# Mutating a nanobody against a Bacillaceae acylphosphatase

The target is an acylphosphatase from Bacillaceae.

Target sequence: MIVHIIFDGRVQGVGFRYSVMQKALEYGINGWVRNNDDGTVEMEGEGTEEQVKMFVESLRTWPNRFIKVTNKKITYLEVEKGYKKFSIVG

Starting nanobody, numbered sequentially along the chain: EVQLVESGGGVVQPGGSLRLSCAASGFVDRIYVMYWYRQAAGIERELIASITNDGTTKYVDSVKGRFTISRDNSENTMYLQMNSLRAEDTGLYYCASANLRPFPGDVDFERYWGQGTLVTVSS

This is the structural model for those sequences.
């Protein structure tokens, strides 16, 4: 299963991509996360349905007080892309 | 490189207990998170529990309250205490790790796998 997420808010310049990667690793999620030019952060994560569900639920809280997520656009795809690792790509 | 070796699998009756071990060797300083996965016949390998280097644990719902992941950093060994075992817990249990790459600014990781240890729950 693939989850694709666009995050809005105070999400650039505050360690947010590293926090996304840390959560992905905790749930065995492979994929990527990047900063977009419009100030949003975009990610794609791959795992089993249960891994993706647990990962997405974990995105409700953040340990760093400078992170402020104001919106998430979440899309699920029932396909396999075969990601082997999780990377910060931009 | 990291080598991961599982042990402690065996045959146990429903309701019984087992303790699995995963010994890590090699470049263990870069291990960020360790995992237990299981694979039943005809099913894809599934994550069941994880533990980070600072001790944060996560569990899938099917094992919550029955399984406990723990870690002995002084011996580079991870454990899985499995209680109240059920027939559906039967399968190969794999230790895995995610290791951060050593270079600053390059945020990536390598994943390593053990060979698996068999757990059979039958009467």
């Amino acid at each position: 299963m693939i989850v694709h997420i666009i995050f809005d808010g105070r999400v650039q310049g505050v360690g947010f991509r590293y926090s996304v990667m840390q959560k992905a690793l905790e749930y065995g999620i492979n994929g990527w996360v990047r900063n977009n030019d419009d100030g949003t952060v975009e990610m794609e994560g791959e795992g089993t349905e249960e891994q993706v569900k647990m990962f997405v639920e974990s995105l409700r809280t953040w340990p760093n007080r400078f992170i402020k997520v104001t919106n998430k656009k979440i899309t699920y795809l029932e396909v396999e892309k075969g990601y082997k690792k999780f990377s910060i790509v931009g | 490189e990291v080598q991961l070796v599982e042990s402690g699998g065996g045959v146990v009756q429903p309701g019984g207990s087992l303790r699995l071990s995963c010994a890590a060797s090699g470049f263990v300083d870069r291990i960020y998170v360790m995992y237990w996965y299981r694979q039943a016949a005809g099913i894809e390998r599934e994550l069941i529990a994880s533990i980070t280097n600072d001790g944060t644990t996560k569990y899938v719902d099917s094992v919550k309250g029955r399984f406990t992941i723990s870690r002995d950093n002084s011996e580079n060994t991870m454990y899985l205490q499995m209680n109240s075992l059920r027939a559906e817990d039967t399968g190969l249990y794999y230790c895995a790790s995610a290791n951060l790459r050593p270079f600053p600014g390059d945020v990536d990781f390598e994943r390593y796998w053990g060979q698996g240890t068999l757990v059979t729950v039958s009467s």

All structures and binding effects here are computed predictions, not laboratory measurements.

## Step 1: V33W

The binder's V33, in CDR1, rests against target L25. With tryptophan there, computed binding goes down sharply, and the starting design remains the incumbent. No reliable pose emerges; the indole may be too large for the space beside the target helix.

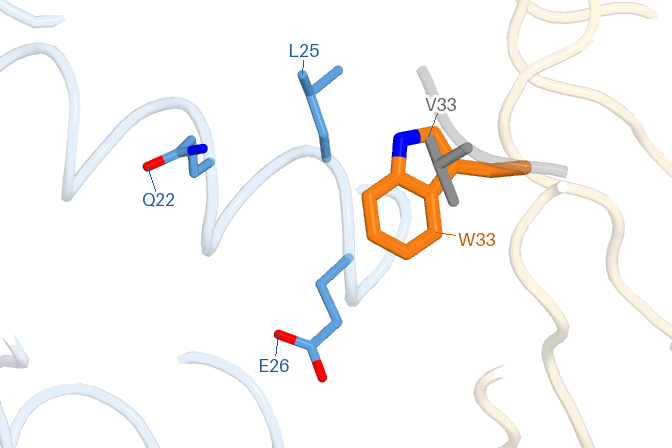
V33W beside target Q22, L25 and E26, with the old side chain gray, the new one orange and target residues blue. The close-ups each come from a single predicted structure, whose polar contacts are dashed; a bond that most other predictions lack is treated as absent in the text.

## Step 2: Y32W + K58S + V107W

In CDR1, Y32 touches target Q22 and L25. In CDR2, K58 lies against target E26 and Y27, hydrogen-bonding to the latter, while V107 in CDR3 meets target Y18, M21 and I88. The combination brings a large predicted loss. The binder cannot be placed with confidence, and no single mutation can be blamed.

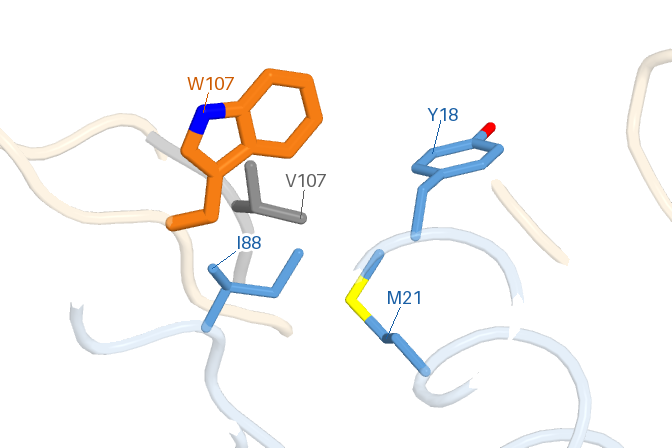
V107W with target Y18, M21 and I88.

## Step 3: Y32S + T52Y + D108I

Y32 contacts target Q22 and L25, T52 in CDR2 leans on target E26, and D108 in CDR3 forms a salt bridge with target K85. This variant is predicted to bind far more weakly. Its pose is uncertain, so a lost ring, added bulk and a missing charge all remain possible causes.

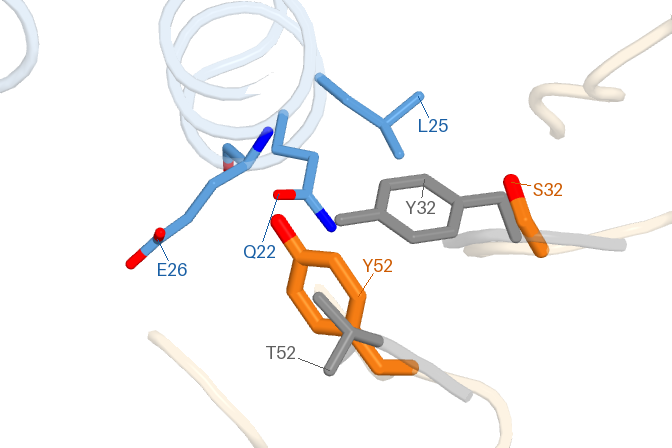
T52Y and Y32S near target Q22, L25 and E26.

## Step 4: Y32I + S50H + K58L

Y32 sits against target Q22 and L25, while CDR2 residues S50 and K58 hydrogen-bond to the target's E26 backbone and Y27, respectively. The predicted effect is strongly negative. There is no dependable structure to inspect, though disturbing both CDR2 hydrogen bonds could be costly.

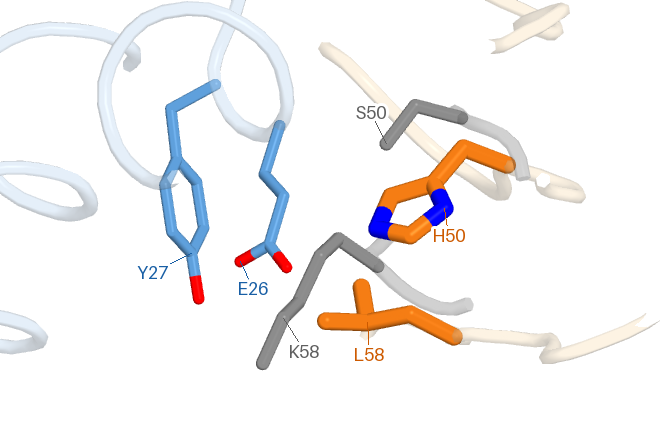
K58L and S50H alongside target E26 and Y27.

## Step 5: K58D

This mutation reverses the charge of the binder lysine that touches target E26 and Y27. It is predicted to weaken binding greatly, leaving the starting design as incumbent. No trustworthy pose results, but repulsion between the aspartate and target E26 is a plausible cause.

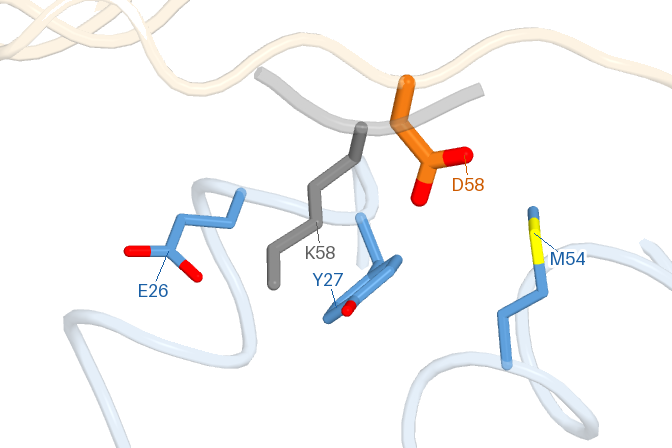
K58D with target E26, Y27 and M54.

## Step 6: Y35V + K58V + D106R

Y35 in CDR1 lies against target L25 and G28 and hydrogen-bonds to the L25 backbone. K58 engages target E26 and Y27, whereas D106 in CDR3 has no stable partner. Computed binding goes up, and the triple mutant becomes the incumbent.

V35 makes no lasting contact, V58 still touches target Y27, and R106 reaches target S87 despite the like charge of target K85 nearby. Binder G105 gains a backbone hydrogen bond with target G90, while framework residues V60 and D61 let go of target E50. Better seating of CDR3 may explain the result, but the mutations' contributions cannot be separated.

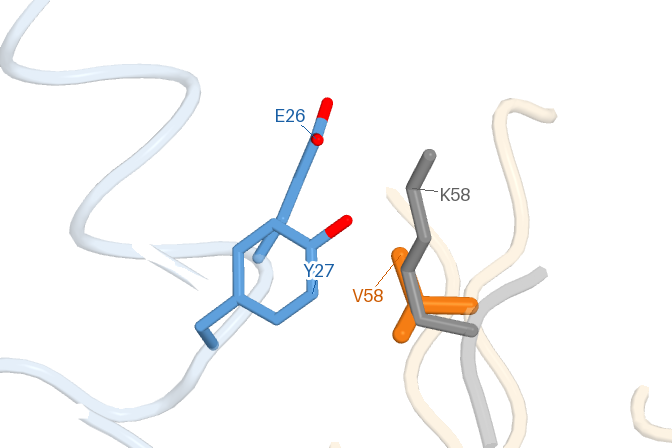
K58V next to target E26 and Y27.

## Step 7: V107I

In the incumbent, V107 pairs its backbone with that of target I88. The isoleucine variant is predicted to bind more tightly and is carried forward. The hydrogen bond persists and no new contact explains the gain; perhaps the extra carbon fills space while preserving the β-branching that suits an extended backbone.

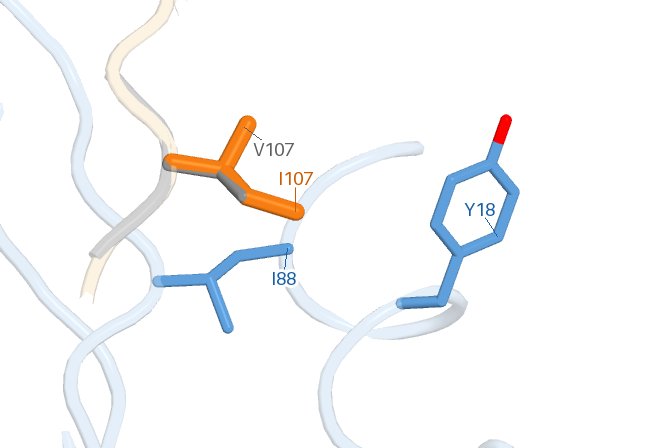
V107I with target Y18 and I88.

## Step 8: R111K

R111 in CDR3 touches target G28 and hydrogen-bonds to target N30 and the I29 backbone. Lysine gives a predicted loss and is not kept. It retains the N30 bond but bonds to the backbone of G28 instead of I29. Arginine's broad guanidinium group, with its several donors, probably spans this target loop better.

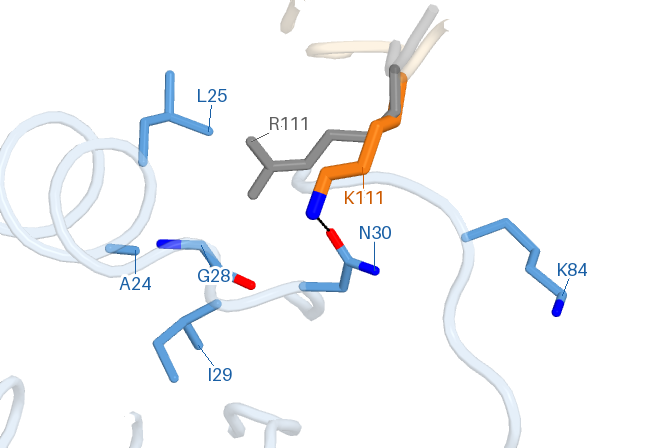
R111K among target A24, L25, G28, I29, N30 and K84.

## Step 9: D108T

The binder's D108 makes a salt bridge with target K85 and a hydrogen bond with target S87. Computed binding goes down steeply with threonine. T108 still meets both residues, but its neutral side chain cannot form the bridge, and binder G105 loses its bond to target G90. Binder E110 pairs with K85 instead, apparently without making up the difference.

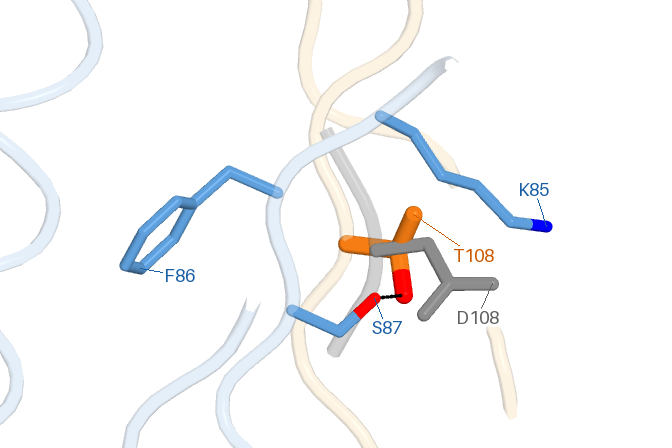
D108T against target K85, F86 and S87.

## Step 10: V35Y

The binder's V35, which has no consistent target contact, reverts to tyrosine. The predicted effect is positive, giving an incumbent that carries K58V + D106R + V107I. Y35 again covers target L25 and G28 and hydrogen-bonds to the L25 backbone, which valine's short, nonpolar side chain cannot do. The predicted gain in step 6 therefore probably came in spite of Y35V.

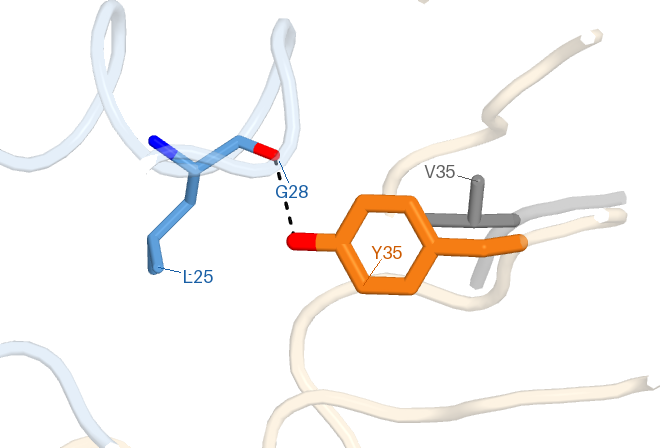
V35Y beside target L25 and G28.

## Step 11: Y35L + G105L + E110Y

Y35 holds target L25 and G28; in CDR3, G105 bonds to the target's G90 backbone and E110 grazes target K85. Together the mutations are predicted to weaken binding substantially. Y110 settles against K85, but both leucines only skim the target, and the hydrogen bonds at their positions disappear. Those losses likely outweigh the new packing.

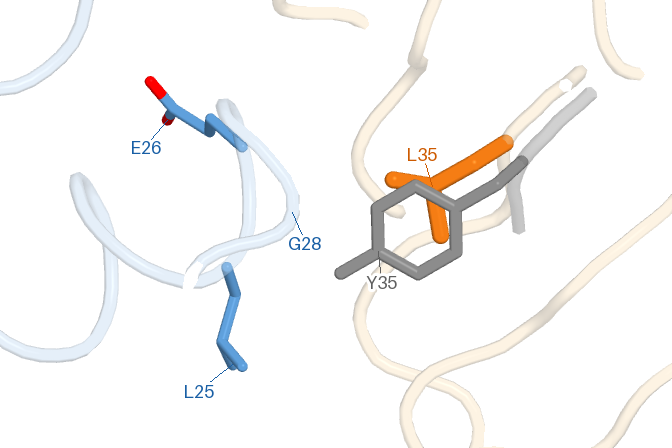
Y35L with target L25, E26 and G28.

## Step 12: D108T

Threonine is tried again, now with binder Y35 restored, in place of the aspartate that engages target K85 and S87. The variant is predicted to bind more weakly than the incumbent, by a smaller margin than in step 9. The S87 hydrogen bond survives, while the salt bridge and binder G105's backbone bond vanish, again suggesting that the charge matters.

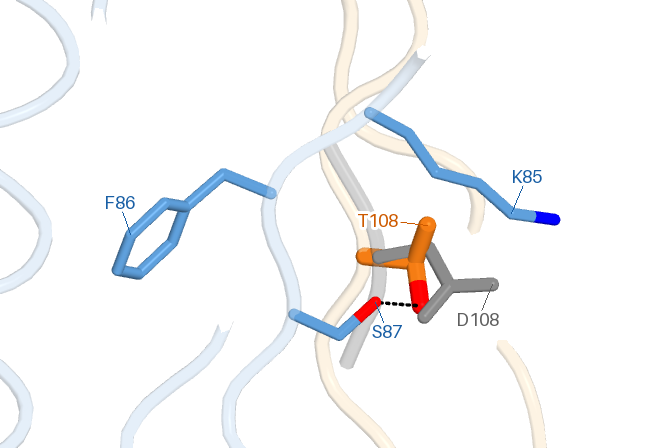
D108T near target K85, F86 and S87.

## Step 13: I107S

I107 now presses against target Y18 as well as pairing with the target's I88 backbone. Serine produces a large predicted loss. The backbone pairing remains, but the Y18 contact goes, as does binder G105's bond to target G90. This site seems to need a hydrophobic side chain in addition to its main-chain bond.

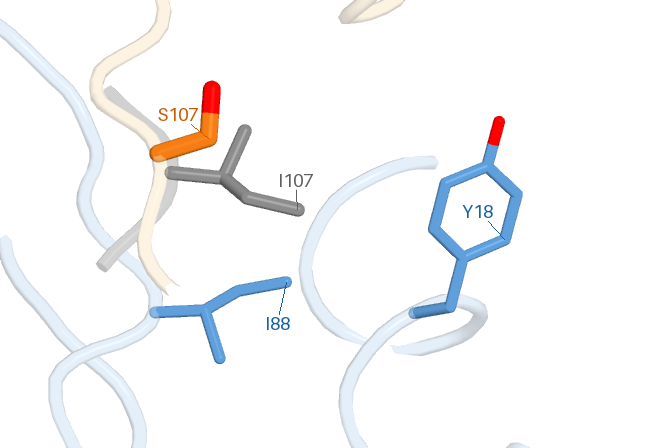
I107S beside target Y18 and I88.

## Step 14: R106W

R106 lies along target S87, close to the positive charge of target K85. With tryptophan, computed binding goes down markedly. W106 merely brushes target I88, and the neighbouring binder G105 loses its backbone bond. The rigid ring appears unable to follow the target strand as arginine does.

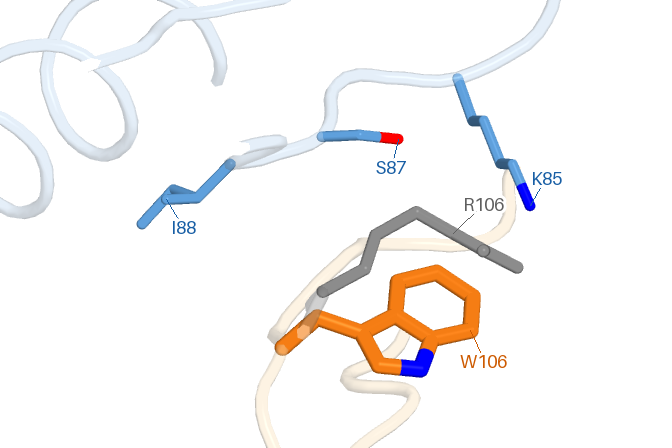
R106W with target K85, S87 and I88.

## Step 15: R106I

Isoleucine replaces the same arginine beside target S87 and K85. The predicted effect is strongly negative. I106 finds no regular partner, and backbone bonds are lost between binder G105 and target G90 and between binder F109 and target F86. A short, branched side chain here may unsettle the alignment of CDR3.

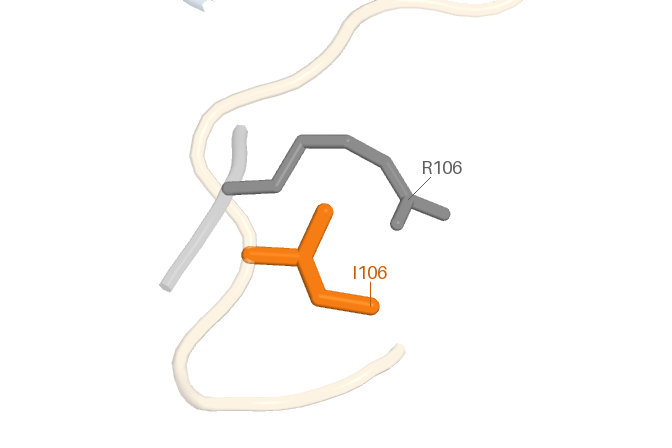
R106I, with the old binder laid onto the new pose and no target residue close enough to draw.

## Step 16: R106Q

Glutamine takes the place of R106 against target S87, removing the like charge near target K85. The result is a predicted loss, milder than with tryptophan or isoleucine. Q106 lightly touches target S87, I88 and V89, and the CDR3 backbone bonds survive. A flexible polar side chain seems to be a partial substitute for arginine.

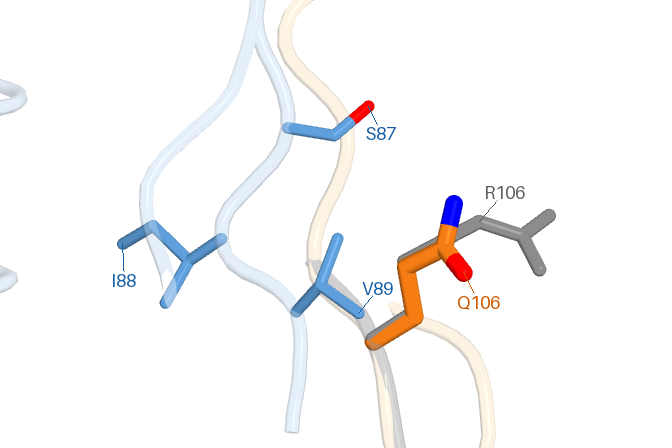
R106Q alongside target S87, I88 and V89.

## Step 17: D108F

An aromatic ring replaces the binder carboxylate that links target K85 and S87. The variant is predicted to bind much more weakly. Its placement is unresolved, but phenylalanine adds bulk and can supply neither polar interaction, which may account for the result.

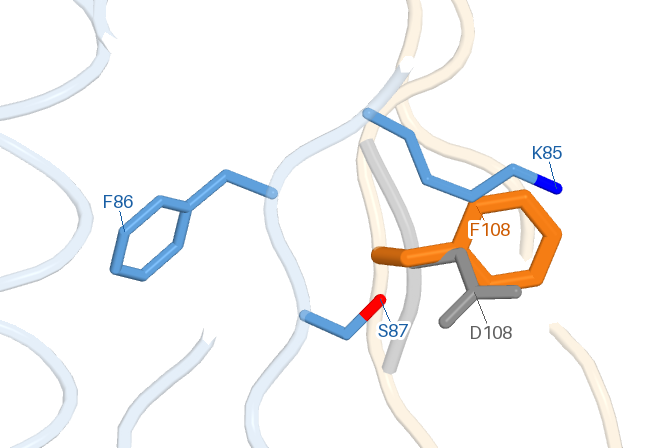
D108F with target K85, F86 and S87.

## Step 18: D108L

Leucine resembles D108 in shape but lacks the oxygens that engage target K85 and S87. Computed binding goes down a long way. L108 rests on S87 with neither hydrogen bond nor salt bridge, and binder G105 loses its backbone bond. Shape alone appears insufficient here.

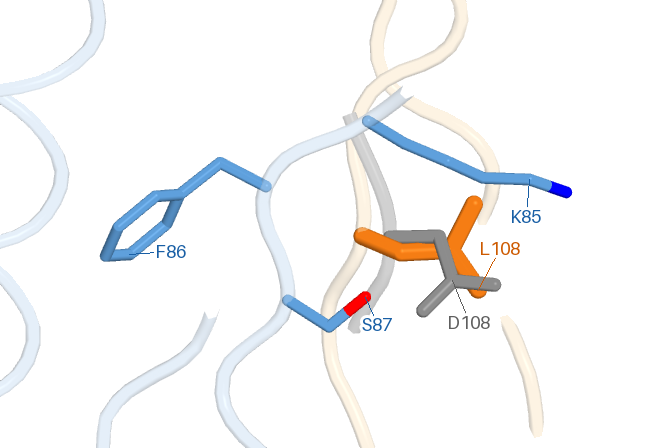
D108L next to target K85, F86 and S87.

## Step 19: Y32V + R106V + I107L

Y32 hydrogen-bonds to target Q22 and touches target L25, R106 meets target S87, and I107 engages target Y18 and I88. The set brings a large predicted loss, so the incumbent stands. L107 nestles among target Y18, M21 and I88, but both valines make only glancing contact. Losses at binder positions 32 and 106 may dominate; leucine's own effect is not isolated.

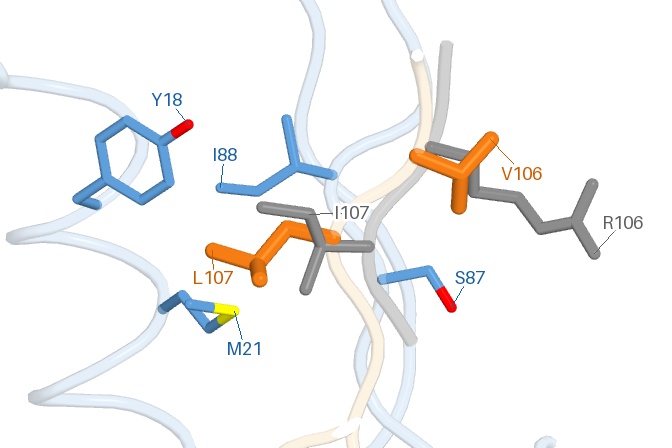
I107L and R106V with target Y18, M21, S87 and I88.

## The resulting design and what the target favors

The best design carries K58V + D106R + V107I. It has a confidently modelled interface and is predicted to bind far more tightly than the start.

Final sequence: EVQLVESGGGVVQPGGSLRLSCAASGFVDRIYVMYWYRQAAGIERELIASITNDGTTVYVDSVKGRFTISRDNSENTMYLQMNSLRAEDTGLYYCASANLRPFPGRIDFERYWGQGTLVTVSS

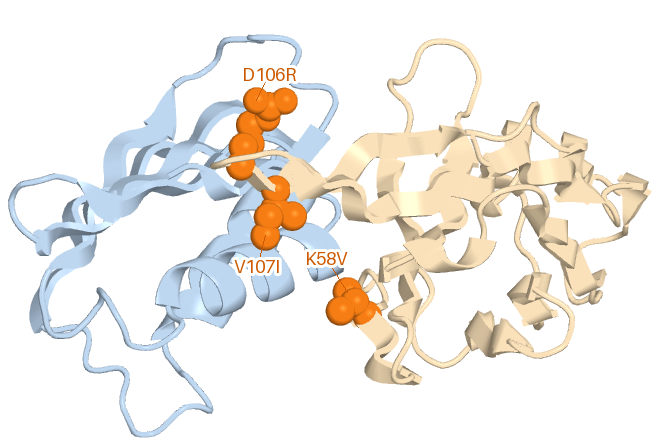
The whole final complex, with the target pale blue, the binder pale orange and side chains that differ from the start as orange spheres.

The predictions favor a CDR3 that runs along the target's last strand, pairing the backbones of binder G105, I107 and F109 with target G90, I88 and F86. Within that loop they prefer a long, flexible arginine at 106 over target S87, hydrophobic isoleucine at 107 against target Y18, and aspartate at 108 opposite target K85. Arginine suits position 111 better than lysine, bonding to the target loop from G28 to N30.

Against the target helix, they favor tyrosine at binder position 35, which both covers target L25 and bonds to its backbone, and a small side chain at 33. Binder Y32 and S50 supply further hydrogen bonds and V58 lies against target Y27, although none of these three choices is tested alone.

The predictions argue against great bulk at binder position 33, negative charge at 58, hydrophobic replacements at 106, a small polar residue at 107 and loss of the carboxylate at 108.